Mutational analysis of a minibinder against Pseudomonas profilin

Target, profilin from Pseudomonas: MTWQAYVDSSIMEKGFLAGAILGADGSLWAASPDFSLGANEQSVLAPDVDFTSLLHQDFFISGAGYKAFDVSERSLYGKAINDQNGCVVVRTTQAIVIGVYDAALTPSSAAIIIEGLADYFINLGY

Starting binder, 93 residues: EPEEAEYFREVLADLLAFFDGIPAEEQERLARSDEFVRRYARYFRISVLAEDEGYDEDYYFDADGRESPAYERHVARLREEFLALLAERRAAQ

The predicted pose of the binder on its target:
Amino acid sequence: MTWQAYVDSSIMEKGFLAGAILGADGSLWAASPDFSLGANEQSVLAPDVDFTSLLHQDFFISGAGYKAFDVSERSLYGKAINDQNGCVVVRTTQAIVIGVYDAALTPSSAAIIIEGLADYFINLGY
Amino acid sequence: EPEEAEYFREVLADLLAFFDGIPAEEQERLARSDEFVRRYARYFRISVLAEDEGYDEDYYFDADGRESPAYERHVARLREEFLALLAERRAAQ
């Protein structure tokens, strides 16, 4: 299965507004339409970023601002500053998995999907 | 604890929907594993913390973000109810 097939089938078909899979260096492997990365996203996606230092801080995903409401070594959860959207960012050994969601998904279901996909990639060696 | 049932139903419903997509044999294996319990507690935490108003946050977490005894009791109850649900499914076969 291609990286784009994972975004399409394992993220977008599950009801996310946007989704992406990046290499651990932040390079874009696959993404939903109109998903974009720029300089503003490097504060979160750069390889040396410590997610735990971001709790209650602002960050950017695909041009939208979020405030981190929960963090762990591998996971970053954000609540959008200007709307009711949320995001989940999870690092694995070789990848970063991103989902952006609105009220079509509950926060728990978004977490289940993205964390589960990250675990699946880890079991594949990624 | 009047609104803890809302968080319980939300997370349980999401997990049940996930389990509907996998074979019954695999459902039982996953539900009995320690990984399932650790993952379920995380999802409940995310559900509580995502709420804009944060009403239940002080009940379930201390100032350092650590789970309170109320959180631990709630997660233990949810695990028992989920395991009982799966046992009922098995008995109905």

The site spanned a strand surface of the target (F69, D70, Y77, K79) and an adjacent helix (P107, S108, A111, I112, D119). Binder helix 3 lay across both, while binder helix 1 met target T106, S108, S109 and I112. All structures and outcomes were computed, with each effect taken from a comparison of predicted interfaces and none measured. Each mutant was built on and compared with the incumbent, the best design so far.

1. I46L altered a binder helix 3 residue that rested against target F69, D70, Y77 and P107. With this mutation, the target was predicted to be held far more weakly, and the starting design was kept. No reliable pose was obtained. Leucine is as large and hydrophobic as isoleucine but branches farther from the backbone, suggesting that shape mattered here.

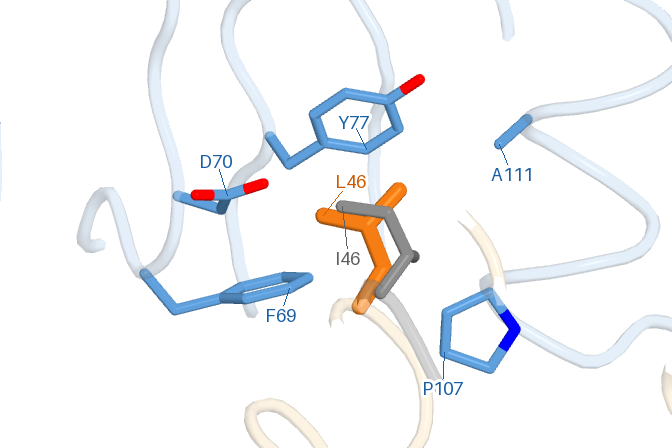
I46L beside target F69, D70, Y77, P107 and A111, with the old side chain gray, the new one orange and target residues blue. In every panel, a dashed line is a polar contact in that particular model; some don't hold up in repeat predictions, and the text doesn't count them.

2. R45K replaced a helix 3 arginine that formed a salt bridge with target D70. Under R45K, predicted binding was worse, and the mutation was dropped. Lysine preserved the bridge, so charge alone appeared insufficient. Arginine's longer reach and broader hydrogen-bonding group may have suited the carboxylate better.

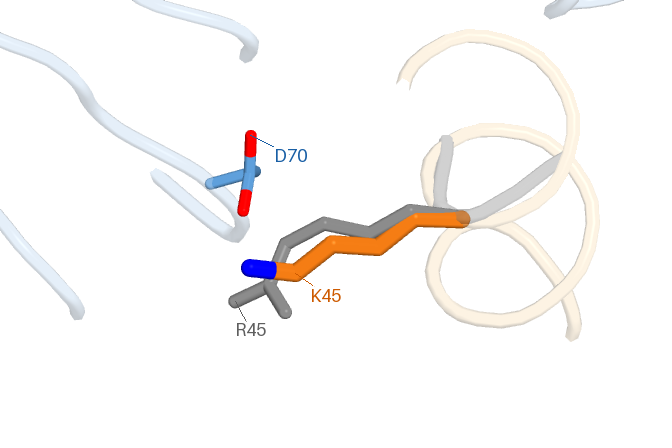
R45K with target D70.

3. E10S+I46W+L49S changed binder E10, in helix 1 against target T106, together with the contact of I46 described above and that of L49 with target F69 and D70. The modelled interaction lost much of its strength, and the mutant was discarded. It could not be placed confidently on the target. Tryptophan may have crowded the site while serine removed neighboring nonpolar surface, but the effects were not separable.

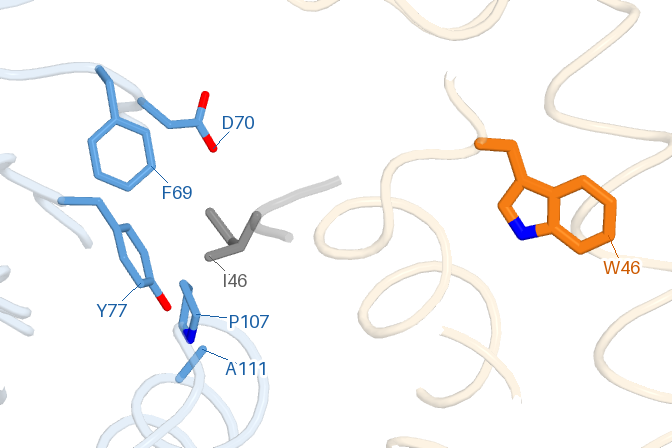
I46W with target F69, D70, Y77, P107 and A111, the mutant laid onto the earlier design's pose.

4. E6R+F18Y+S47Q combined changes in helices 1 and 3. Binder E6 had no persistent target contact, F18 lay against target I112, and S47 only grazed target S108. The mutant was predicted to hold the target more tightly and became the incumbent. Binder Q47 reached target P107 and S108, hydrogen bonding to both the side chain and backbone of S108, whereas R6 and Y18 made no lasting contact. The longer polar side chain at 47 was the likeliest contributor, although it was not tested alone.

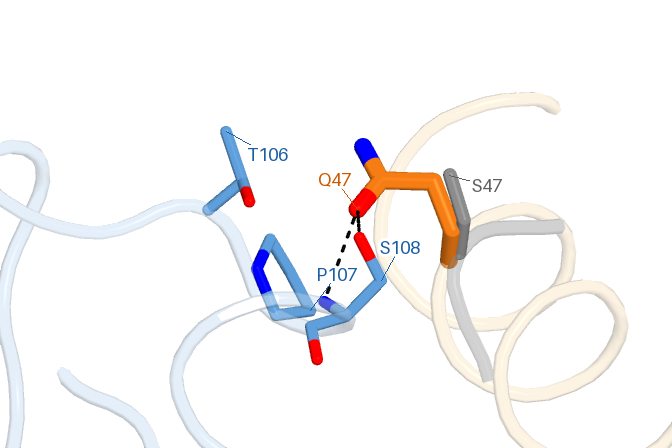
S47Q with target T106, P107 and S108.

5. R42E+Q47E+E51Q altered the charges along helix 3. Binder R42 formed salt bridges with target D70 and E115, hydrogen bonded to S72 and S75, and touched Y77. Binder Q47 engaged target P107 and S108, and E51 touched P107. Under these mutations, computed binding was far worse, and none was retained. Binder E47 kept the glutamine's contacts, but E42 and Q51 disengaged, and F61 left target L55 and D70. Placing a negative charge near target D70 and E115 was the probable, though not isolated, cause.

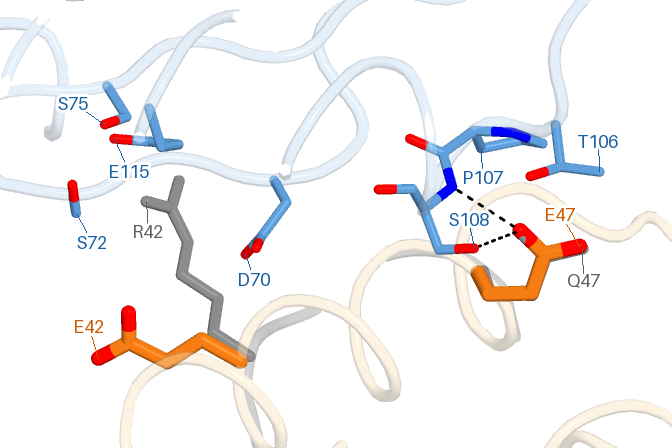
Q47E and R42E with target D70, S72, S75, P107, S108 and E115.

6. R39S+Y43A+I46V shortened side chains in helix 3. Binder R39 paired with target D119 while lying near the like-charged target R74, Y43 covered target A111 and I112, and I46 occupied its original site. The modelled interaction kept about the strength of the incumbent, which stayed in place. Binder S39 hydrogen bonded to target D119, A43 touched S108 and I112, and V46 met F69, Y77, P107 and A111. Helix 1 also gained contacts with the target. These, and relief of the repulsion from target R74, may have offset the lost bulk.

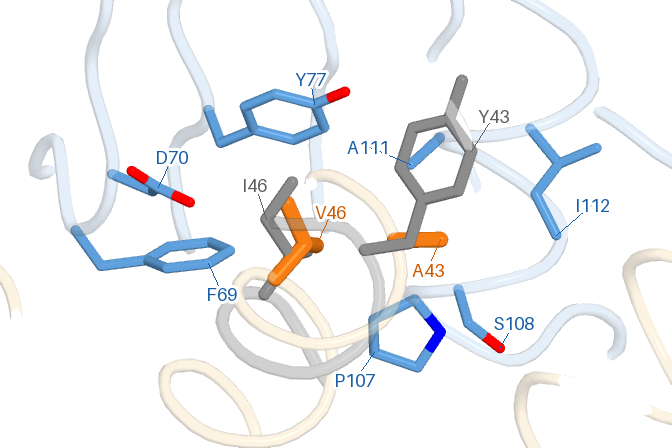
I46V and Y43A with target F69, Y77, P107, S108, A111 and I112.

7. R45Y put an aromatic ring in place of the arginine paired with target D70. The target was expected to be held far more weakly, and the mutation was rejected. The mutant had no dependable binding pose. Since lysine had cost less, positive charge appeared important at 45, with arginine its preferred form.

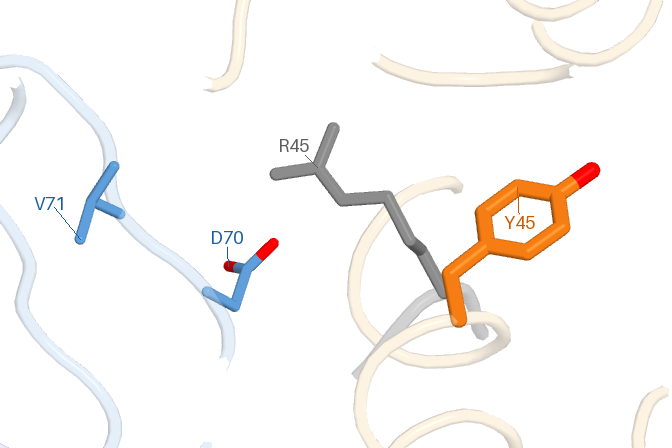
R45Y with target D70 and V71.

8. I46T introduced a hydroxyl where isoleucine met target F69, D70, Y77 and P107. Under I46T, predicted binding was far worse, and isoleucine was kept. Threonine still touched target F69 and Y77 and hydrogen bonded to D70, but it no longer reached P107. Binder R42 also lost its links to target S75 and E115. Threonine resembles valine in shape, so its polarity was probably a poor match for this largely nonpolar patch.

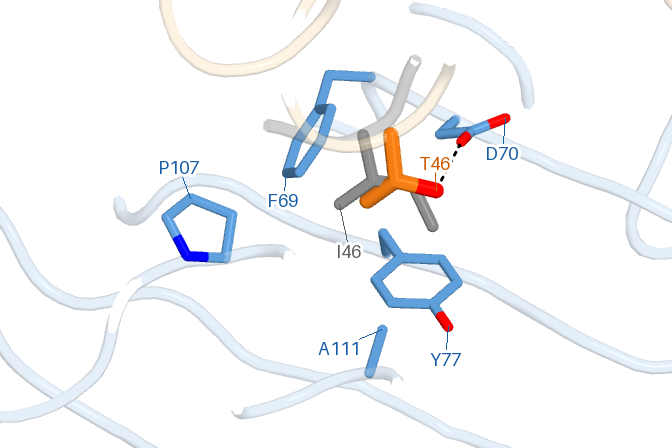
I46T with target F69, D70, Y77, P107 and A111.

9. R42S+I46Q+G65V replaced the binder arginine bridging target D70 and E115, the isoleucine against F69, Y77 and P107, and a loop glycine that skimmed target T52, L55 and V71. The predicted interaction was much weaker than the incumbent's, and the mutant was set aside. No trustworthy pose emerged. Loss of charge at 42, polarity at 46 and strain in a loop deprived of glycine were all plausible causes.

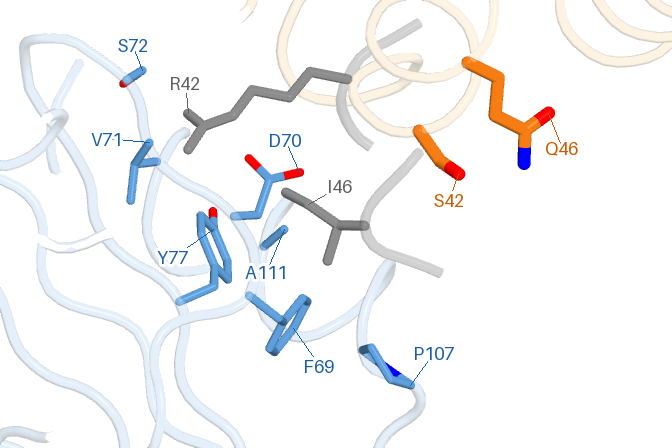
R42S and I46Q with target F69, D70, S72, Y77 and P107, the mutant laid onto the earlier design's pose.

10. E51F changed a residue at the end of helix 3 that touched target P107. The mutant was predicted to hold the target more weakly and was not kept. The ring still lay against target P107, and helix 1 gained contacts, but binder Q47 lost P107 and binder F61 lost target L55. The larger side chain may have disturbed its neighbors without finding a new partner.

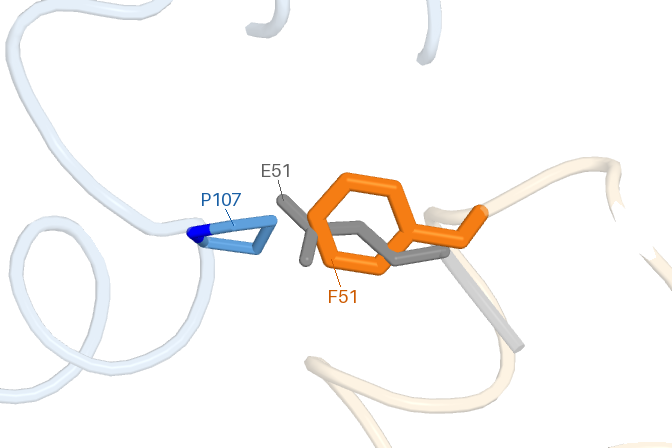
E51F with target P107.

11. E26R reversed the charge of a helix 2 residue that had no stable contact with the target. Under E26R, computed binding was better, and the mutant became the incumbent. Binder R26 also stayed clear of the target. Elsewhere, binder loop residue R66 gained a hydrogen bond and packing with target T52, while binder E51 left target P107. Local contacts did not explain the gain, which may have reflected a small shift in pose or long-range attraction to acidic target residues.

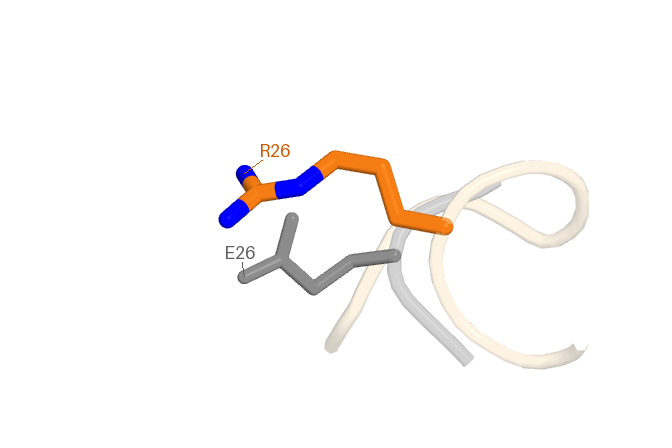
E26R, with the old binder laid onto the new pose and no target residue close enough to be drawn.

12. Y18K replaced a helix 1 tyrosine that, in the current incumbent, leaned on target I112. The modelled interaction gained strength, and the mutation was carried forward. Lysine maintained that contact, presumably through its aliphatic stem. Binder Y40 now also reached target I112, although binder R66 lost its hydrogen bond to target T52. A more flexible side chain may have let the binder settle around I112, and no salt bridge from K18 was seen.

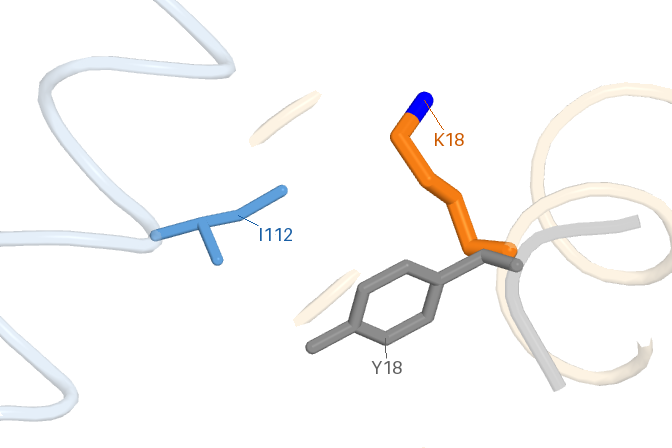
Y18K with target I112.

13. K18Y+Y43A+I46V restored tyrosine at the contact with target I112 and repeated the truncations of binder Y43, now against target A111, I112 and E115, and of I46, against F69, D70, Y77 and P107. The target was predicted to be held far more weakly, and the incumbent stood. Binder Y18 still touched target I112, and A43 and V46 made the same contacts as in mutant 6, but R42 lost target S75 and E115. Unlike mutant 6, this one lacked R39S, carried E26R and undid a favorable mutation, so tolerance of the smaller residues apparently depended on context.

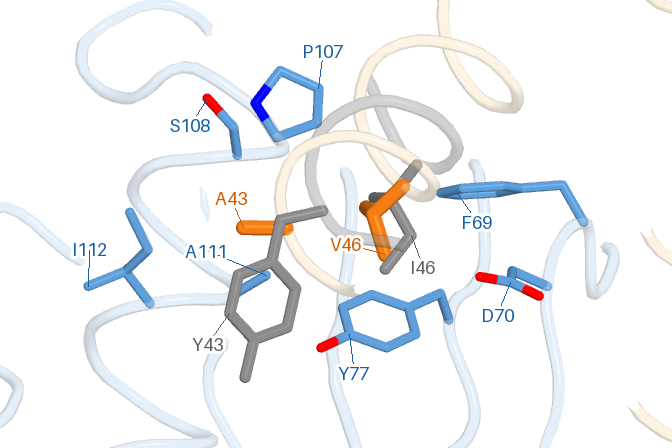
I46V and Y43A with target F69, Y77, P107, S108, A111 and I112.

14. R39V removed the helix 3 arginine that paired with target D119 near target R74. Under R39V, expected binding was far worse, and arginine was retained. Valine made no sustained contact with the target. Serine had kept a hydrogen bond to D119 in mutant 6, suggesting that a polar link to this aspartate mattered more than escaping the nearby positive charge.

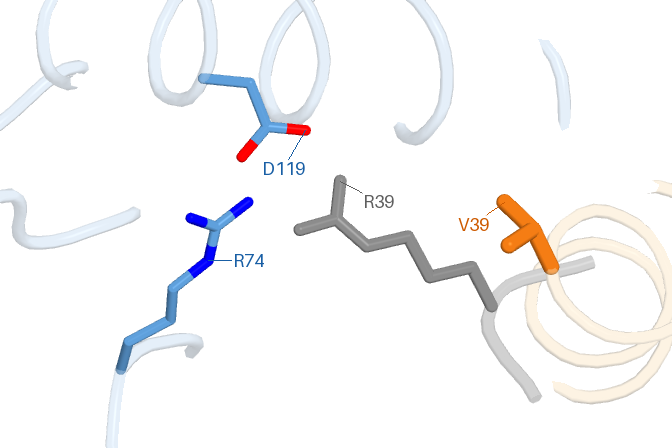
R39V with target R74 and D119.

15. H74I altered a residue in binder helix 4 with no regular target contact. The predicted interaction lost strength against the incumbent, and the mutation was dropped. Isoleucine likewise did not engage the target. Binder Y40 lost target I112 and Y43 lost E115, while binder R42 gained target Y77 and E51 gained P107. The effect was presumably indirect, and the contacts gave no clear cause.

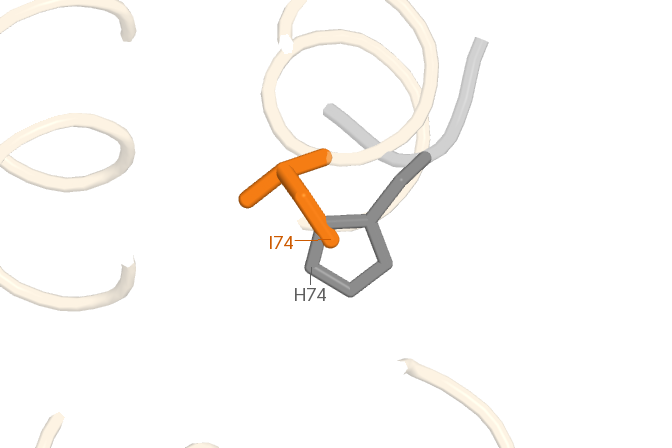
H74I, with the old binder laid onto the new pose and no target residue close enough to be drawn.

16. L49K replaced a helix 3 leucine that lay against target F69 and made a backbone hydrogen bond with target K79. The mutant was predicted to hold the target far more weakly and was rejected. Lysine still touched target F69 and formed a new salt bridge with D70, but the bond to K79 disappeared, and binder K18 and Y40 both left target I112. Because binder R42 and R45 already engaged D70, another positive charge probably added too little to repay these losses.

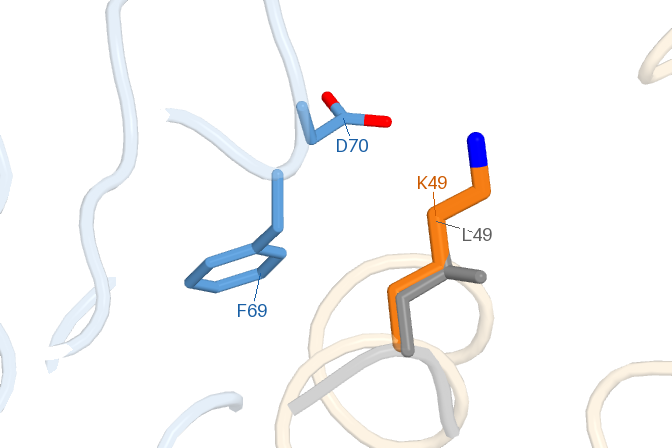
L49K with target F69 and D70.

The best design overall was mutant 12, which differed from the start by E6R+F18K+E26R+S47Q. It was predicted to bind far better than the starting design, and its interface was modelled with confidence.

Final binder: EPEEARYFREVLADLLAKFDGIPAERQERLARSDEFVRRYARYFRIQVLAEDEGYDEDYYFDADGRESPAYERHVARLREEFLALLAERRAAQ

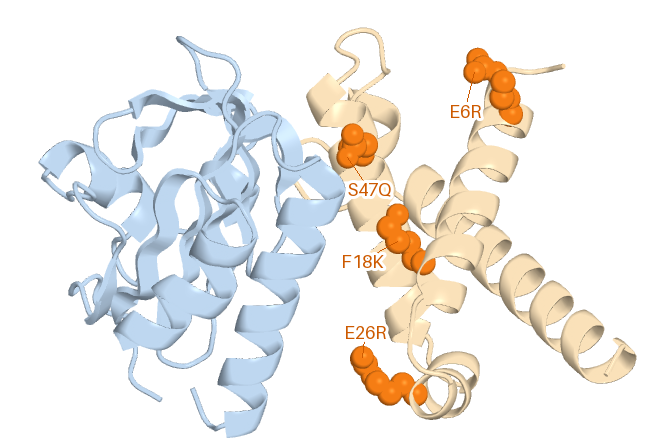
The final complex, with the target pale blue, the binder pale orange and the side chains that differ from the start as orange spheres.

The predictions favored an interface carried by binder helix 3. At its center, they favored isoleucine at 46 against target F69, Y77 and P107, with L49 and A50 beside F69 and bonded through their backbones to target K79. Around that core they favored arginine at 42 for target D70 and E115, arginine at 45 for D70, and a polar partner at 39 for D119. A long polar residue at 47 suited target S108, and binder K18, Y40 and Y43 covered target I112. Arginine at 26 helped without a direct contact.

The predictions disfavored leucine or threonine at 46, lysine or tyrosine at 45, valine at 39, lysine at 49, phenylalanine at 51 and isoleucine at binder position 74. Mutants that removed R42 or placed tryptophan or glutamine at 46 also fared poorly, though only in combination with other mutations, and shrinking both 43 and 46 was tolerated in only one background. A new hydrogen bond or salt bridge to target D70 was not expected to compensate for disturbing the nonpolar core.